The target is a bacterial cyclophilin-like domain-containing protein.

Target sequence: MKYSLFIVFFLSSLFTSLASCKKEASLPSNPDTEDTNSNNTLNPTGSQMRIKIGSSTFTATLYDNATATAFKALLPMTITMSELNGNEKYFDLADNLPATATNPGTIQNGDLMLYGSNTLVLFYKSFSTSYRYTKLGRINDTSGLAAALGSGNVLVTFELE

Starting minibinder: QEVFSSEELREYHRRRGAEIIQIFREFLAAKLSGSLSPSLEYRLHRMFEQFLDDYRRALAAQQ

Structure prediction before any mutation:
């Protein structure tokens, strides 16, 4: 029901915008400006996890919450994650996890989150969002993460350290 | 960052809009057949959110 209203509004806005858009646009180039006042600024302090992607290995830290505890029970886990928007990889887990969804305000590069109760999302770009997620963890050092993940589907292994 | 022309910006938004319409058709078909996956709903939501954000940024850049 709500999605139909958004789609109708989107289509109407798209047609109007195409008729109105007649001038050149430029894109400001400051993609790494942190919006640091969001409720997503604290680093996790729970268990350490390895994320293996091809020949690369990244260390991530899990949050200390019920969702992360349930997620740890699935490890080690090797899955093929799908690409979305050039921002994130996602995968539907076979089982639901406990979820306490909040709006993080700003997603950060390296965030690992749950959408709904079973969609695992690994972000590799920072951006603002109005959607709600349950926090799972964060990659400690995201250097090379986007390159390792690539532009398509990717095999990712999660394991406890 | 590259400076986009009006034509490049229009083509970008036209292409992204077509992709969103295609995902929305898949969403409707899946919902009517009772085969809707959680990730298909997520894809639709995120593609729409990213499209709106890209569009808002492009408008702000025009002044």
């Amino acid at each position: 029901m709500k999605y139909s209203l958004f789609i109708v509004f989107f289509l109407s806005s798209l047609f109007t915008s195409l008729a109105s858009c007649k001038k050149e646009a430029s894109l400001p180039s400051n993609p790494d400006t942190e919006d640091t006042n969001s409720n997503n600024t604290l680093n996790p302090t729970g268990s350490q996890m390895r994320i293996k992607i091809g020949s690369s290995t990244f260390t991530a830290t899990l949050y200390d919450n019920a969702t992360a505890t349930a997620f740890k029970a699935l490890l080690p886990m090797t899955i093929t994650m799908s690409e979305l928007n050039g921002n994130e990889k996602y995968f539907d887990l076979a089982d639901n996890l406990p979820a306490t969804a909040t709006n993080p305000g700003t997603i950060q590069n390296g965030d690992l989150m749950l959408y709904g109760s079973n969609t695992l999302v690994l972000f590799y770009k920072s951006f603002s969002t109005s959607y709600r997620y349950t926090k799972l963890g964060r990659i400690n050092d995201t250097s090379g993460l986007a390159a390792a993940l690539g532009s398509g589907n990717v095999l990712v292994t999660f394991e406890l350290e | 960052q590259e400076v986009f022309s009006s034509e490049e910006l229009r083509e970008y938004h036209r292409r992204r809009g077509a992709e969103i319409i295609q995902i929305f058709r898949e969403f409707l078909a899946a919902k009517l057949s009772g085969s809707l996956s959680p990730s298909l709903e997520y894809r639709l939501h995120r593609m729409f959110e990213q499209f709106l954000d890209d569009y808002r940024r492009a408008l702000a850049a025009q002044q």

Every structure and outcome here comes from computation, and no affinity has been measured.

Does F24->Y/R46->Y cost us anything in predicted binding? Yes, binding is expected to drop, so the starting design remains the template, the best so far and the base for the next round. Binder F24 has no steady contact, but R46, in the second helix, forms a salt bridge with target E88, lies against L84 and F127, and hydrogen-bonds through its backbone to N85. The variant cannot be placed reliably. Losing the charge opposite E88 is a plausible cause, though the two changes are not separated.

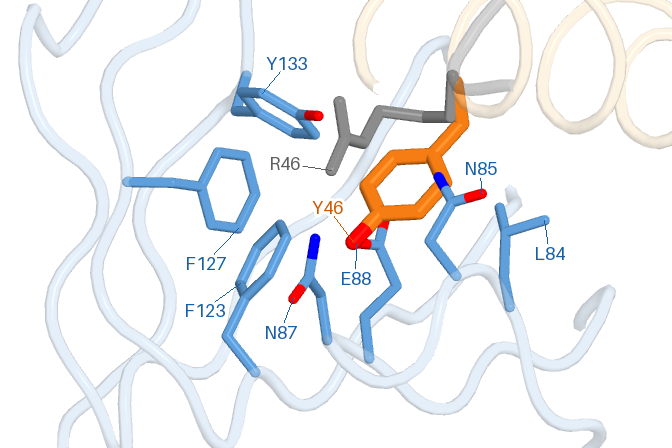
R46->Y near target L84, N85, E88 and F127, with the old side chain gray, the new one orange and target residues blue. These views use one predicted model apiece and draw its polar contacts as dashes; the description keeps to bonds found in a majority of the models.

Would you class R43->D/Q50->M as enhancing, reducing or neutral for predicted affinity? Reducing, and both changes are dropped. Binder R43 rests on target L84 and Y90 and hydrogen-bonds to Y90, while Q50 touches N85 and hydrogen-bonds to N87. No dependable pose emerges for the variant. Aspartate is much shorter than arginine and opposite in charge, and methionine lacks glutamine's polar amide, so either could be responsible.

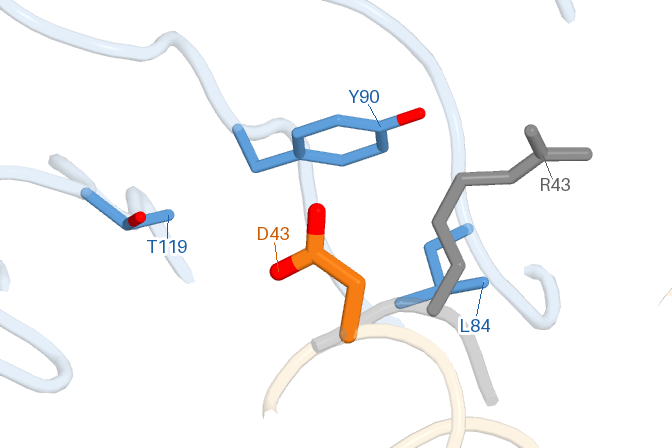
R43->D near target L84, Y90 and T119.

What is P38->Q likely to do to binding? Likely enhance it, and this variant becomes the template. Proline, early in the binder's second helix, only grazes target D92, N118 and T119. The pose shifts, and glutamine lies against G116 and hydrogen-bonds to S117, both side chain and backbone, and to the backbone of N118. A flexible amide seems to suit this polar turn, to which proline can donate no hydrogen bond.

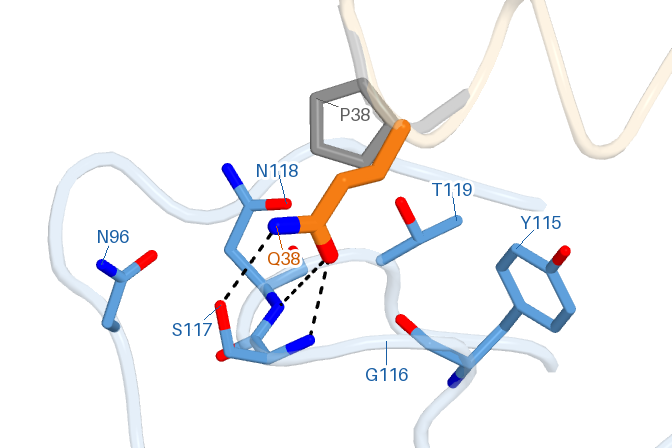
P38->Q beside target G116, S117, N118 and T119.

Is F24->M/R43->Y predicted to bind more tightly than the template? No, far less tightly, so the template stands. In the shifted pose, F24 of the binder's first helix leans on target L11 and L14, and R43 still holds L84 and Y90. The variant has no convincing placement. Both rounds that remove the charge at 43 fare poorly, but each includes a second change, so the blame remains uncertain.

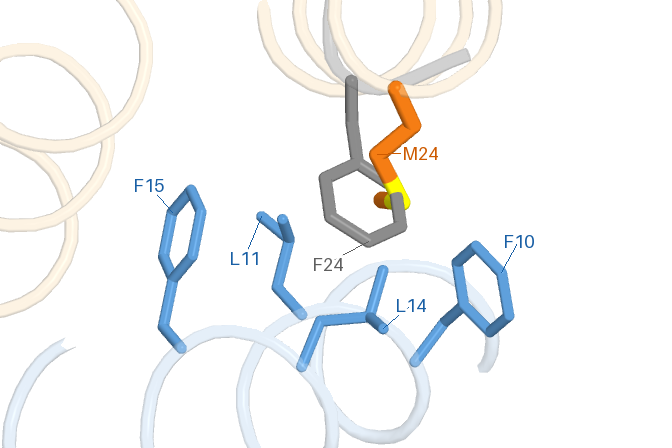
F24->M near target F10, L11, L14 and F15.

Is there a predicted cost to R14->Y/E41->I? No, modelled binding holds about level, and the template is unchanged. Binder position 14 has no steady partner with either residue, and position 41 just brushes target Y115 before and after. Elsewhere, binder F24 loses target L11 and Q38 loses its bond to target N118, with little apparent effect.

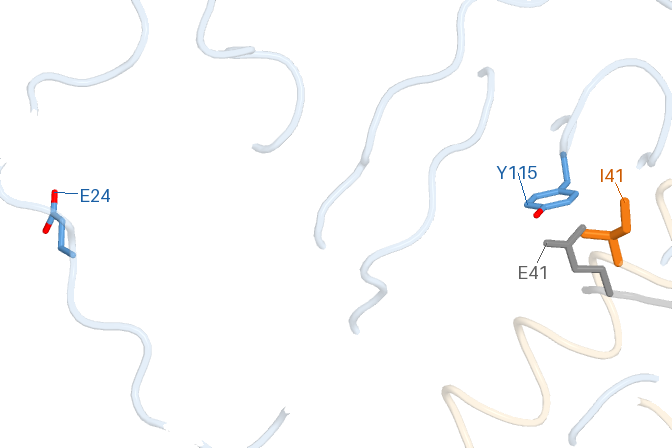
E41->I near target E24 and Y115.

How should Y42->V be classed for predicted affinity? Strongly reducing, and it is discarded. Binder Y42 nestles among target L84, E88, Y115, V121 and Y133, hydrogen-bonding to E88 and Y133. With valine, the binder finds no reliable position. This lone change suggests that Y42 is an anchor: valine can neither fill the ring's space nor replace the hydroxyl, and its branching is also less comfortable in a helix.

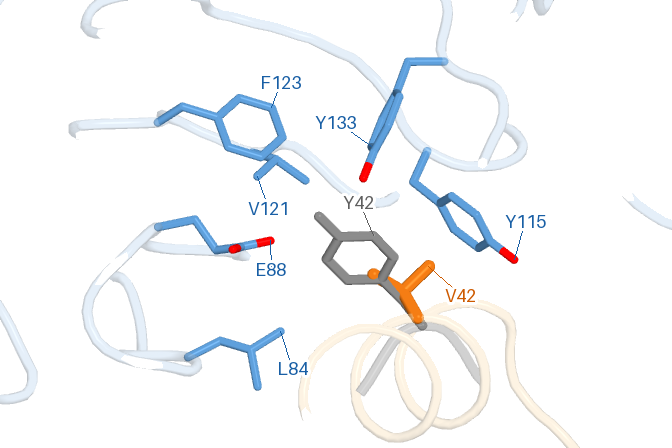
Y42->V among target L84, E88, Y115, V121 and Y133.

What effect is F24->I likely to have on binding? Likely next to none, so the template keeps F24. The binder's phenylalanine touches target L11 and L14, whereas isoleucine reaches only L11. The aromatic ring appears dispensable at this spot on the target's hydrophobic helix.

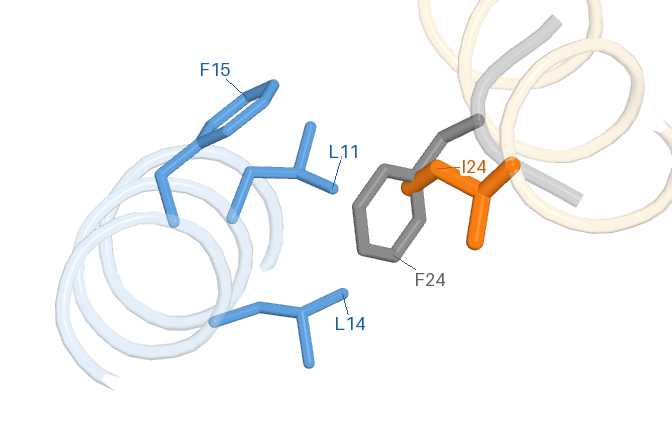
F24->I beside target L11, L14 and F15.

Should we expect I21->V to bind more tightly than the template? No, about as tightly, and it is not adopted. Binder I21, in the first helix, touches target I7, and the shorter valine has no lasting contact. That small hydrophobic touch probably contributes little.

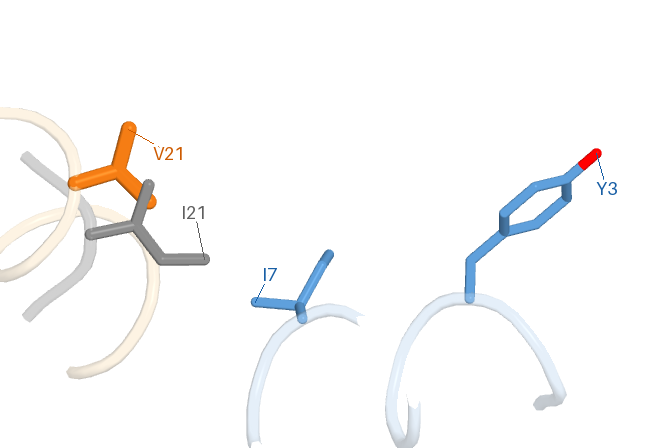
I21->V near target Y3 and I7.

Does E49->P cost any binding in the prediction? Yes, a great deal, and E49 stays. This binder glutamate hydrogen-bonds to target T129 and S130, including the S130 backbone, and lies against T129 and Y131. The variant yields no trustworthy pose. Proline cannot make those side-chain bonds and tends to kink a helix, so the loss may reflect damage to the binder's fold as well as its contacts.

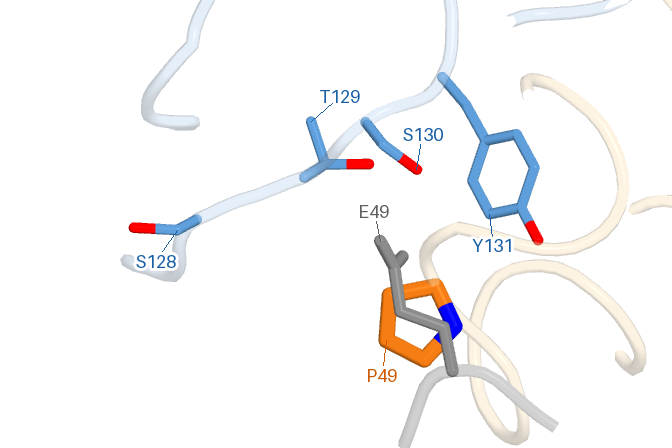
E49->P beside the target loop of S128, T129, S130 and Y131.

Where does R14->L/S39->Y fall for predicted affinity: enhancing, reducing or neutral? Sharply reducing, and neither change is kept. Binder R14 has no steady contact, while S39 sits against target Y90, hydrogen-bonds to D92 and bonds through its backbone to T119. The variant cannot be positioned with confidence. Since position 14 has already tolerated tyrosine, the likelier culprit is a bulky ring crowding position 39, though this round does not isolate it.

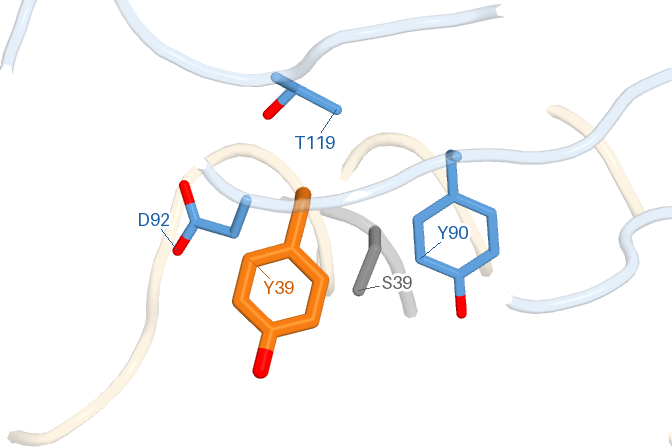
S39->Y near target Y90, D92 and T119.

What is H13->L/F24->R likely to do to binding? Likely strengthen it, and both changes enter the template. Binder H13 has no steady partner, but leucine there meets target I7. At binder position 24, arginine trades phenylalanine's contacts with target L11 and L14 for one with S17. The pose shifts, and binder F51 now reaches target F10 and L11. Added hydrophobic packing along that target helix may explain the gain, but neither change can claim it alone.

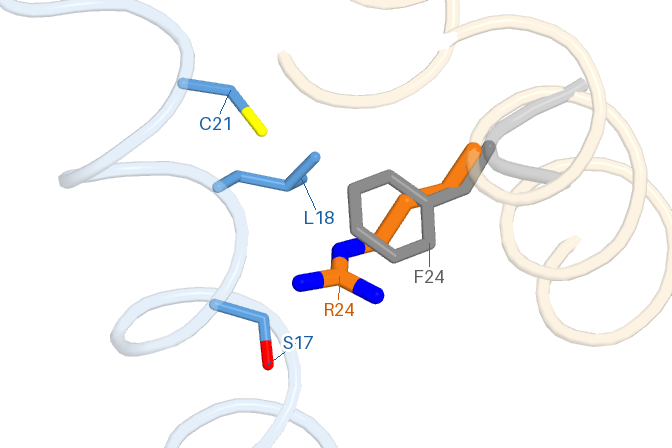
F24->R near target S17, L18 and C21.

Does the model have L44->F/H45->F binding more tightly than the template? Yes, more tightly, and the pair is carried forward. Binder position 44 moves from target L18 to S17. F45 retains histidine's packing and backbone hydrogen bond with target Y131 and adds L18 and C21, while binder E41 gains a hydrogen bond to target Y115. A nonpolar ring at 45 plausibly suits the space between the target's helix and Y131, although the credit belongs to the pair.

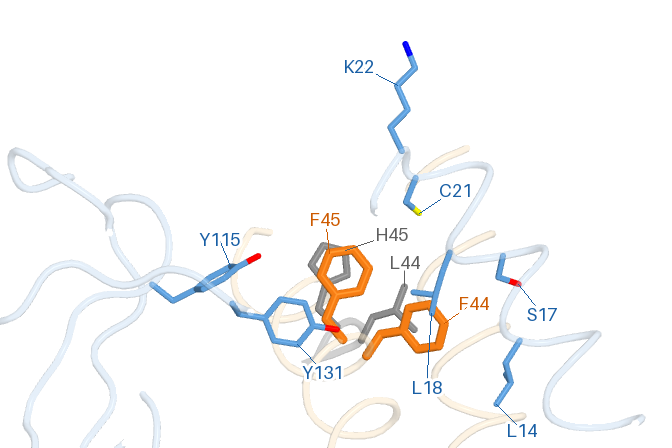
L44->F/H45->F among target L14, S17, L18, C21, Y115 and Y131.

Do we give up any predicted binding with S39->G? No, it gains, and G39 joins the template. The binder's serine touches target Y90 and hydrogen-bonds to D92, whereas glycine bonds through its backbone to both D92 and T119. Binder Y42 also picks up target Y90 and T119, and R24 picks up target L14. Removing the side chain may let the helix settle closer, which fits the poor showing of the variant with tyrosine here.

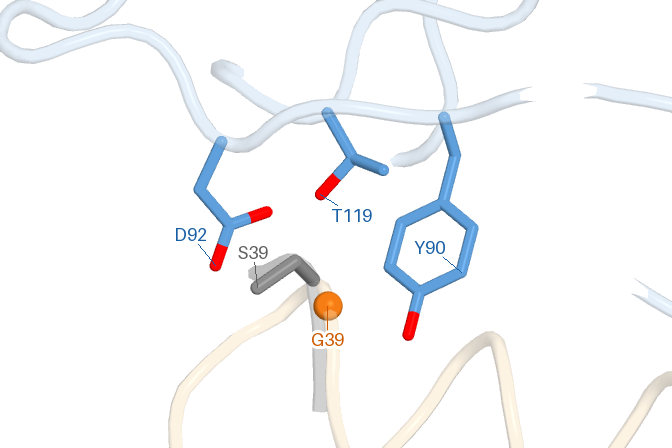
S39->G beside target Y90, D92 and T119.

Is R46->M enhancing, reducing or neutral for computed affinity? Reducing, by a wide margin, so R46 is retained. Methionine keeps the contacts with target L84 and Y131 and the backbone bond to N85, but loses F127 and the salt bridge to E88. Binder G39 also loses both backbone bonds, and Q38 its bond to target N118. New contacts, including a salt bridge from binder K31 to target E24, do not compensate. Taken with the earlier tyrosine variant, this suggests that position 46 needs arginine's charged tip as well as nonpolar packing.

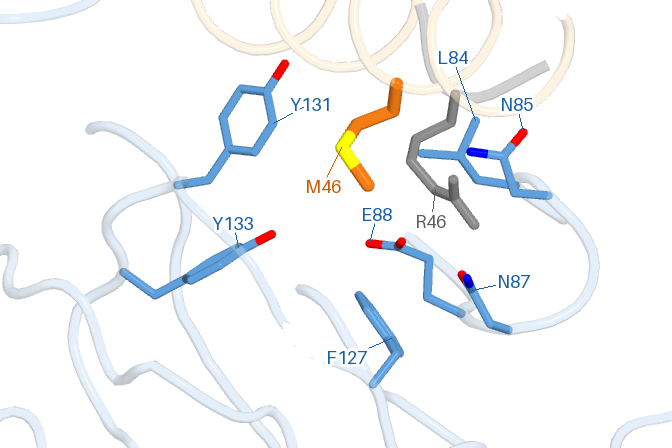
R46->M among target L84, N85, E88, F127 and Y131.

What will R43->K/R56->E probably do to binding? Probably diminish it, and the template stays as it is. Lysine at binder position 43 still touches target Y90 but lacks arginine's hydrogen bond to the E83 backbone, and position 56 has no steady contact either way. Other binder–target contacts disappear too, R10 with Y3, Y42 with T119 and the E49 bond to T129, though Y42 gains packing on E88. Arginine's reach and hydrogen bonding may matter beyond its charge, but an indirect effect of E56 cannot be excluded.

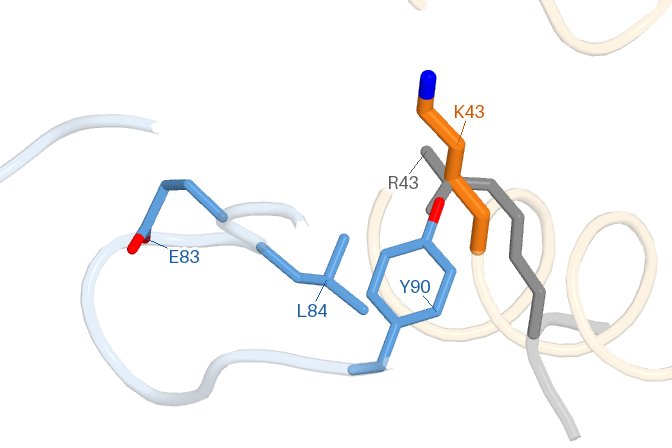
R43->K near target E83, L84 and Y90.

Is A18->R expected to bind more tightly than the template? No, about equally, and it is left out. Neither alanine nor arginine at this position in the binder's first helix makes steady contact with the target, which fits the neutral result.

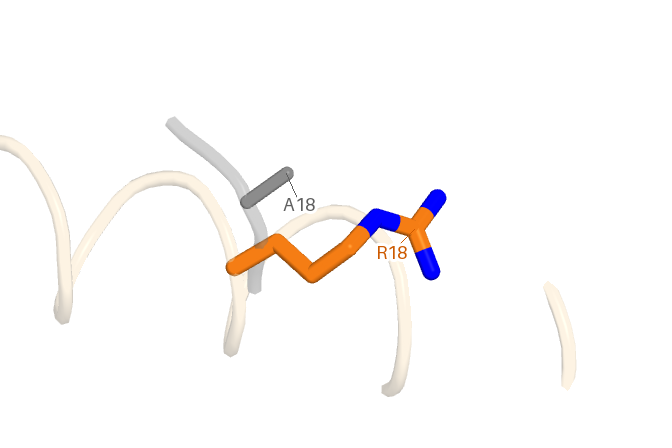
A18->R, with no target residue close enough to be drawn.

Which design comes out best overall? The one carrying H13->L/F24->R/P38->Q/S39->G/L44->F/H45->F, which has a confidently modelled interface and is predicted to bind far better than the start.

Final sequence: QEVFSSEELREYLRRRGAEIIQIRREFLAAKLSGSLSQGLEYRFFRMFEQFLDDYRRALAAQQ

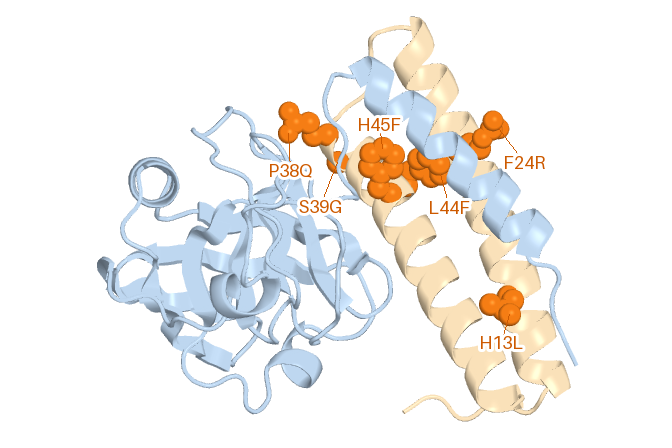
The whole final complex, with the target pale blue, the binder pale orange and side chains that differ from the start as orange spheres.

So what does this target want from a binder? The predictions favor an interface carried by the second helix, with tyrosine at 42 packed among target L84, Y115, V121 and Y133, arginine at 46 paired with target E88, and glutamate at 49 bonded to target T129 and S130. They also favor glutamine at 38 for the target's G116–N118 turn and glycine at 39 beside target D92 and T119. Arginine at 43 looks worth keeping, though it is never changed alone.

Along the target's hydrophobic helix, the predictions favor nonpolar rings: binder F44, F45, F48 and F51 together cover target L11, L14, F15 and L18. The binder's L13/R24 combination also helps, while the replacements tried at 18 and 21 matter little. The predictions argue against shrinking 42, removing the charge at 46, putting proline at 49 and, less certainly, adding bulk at 39.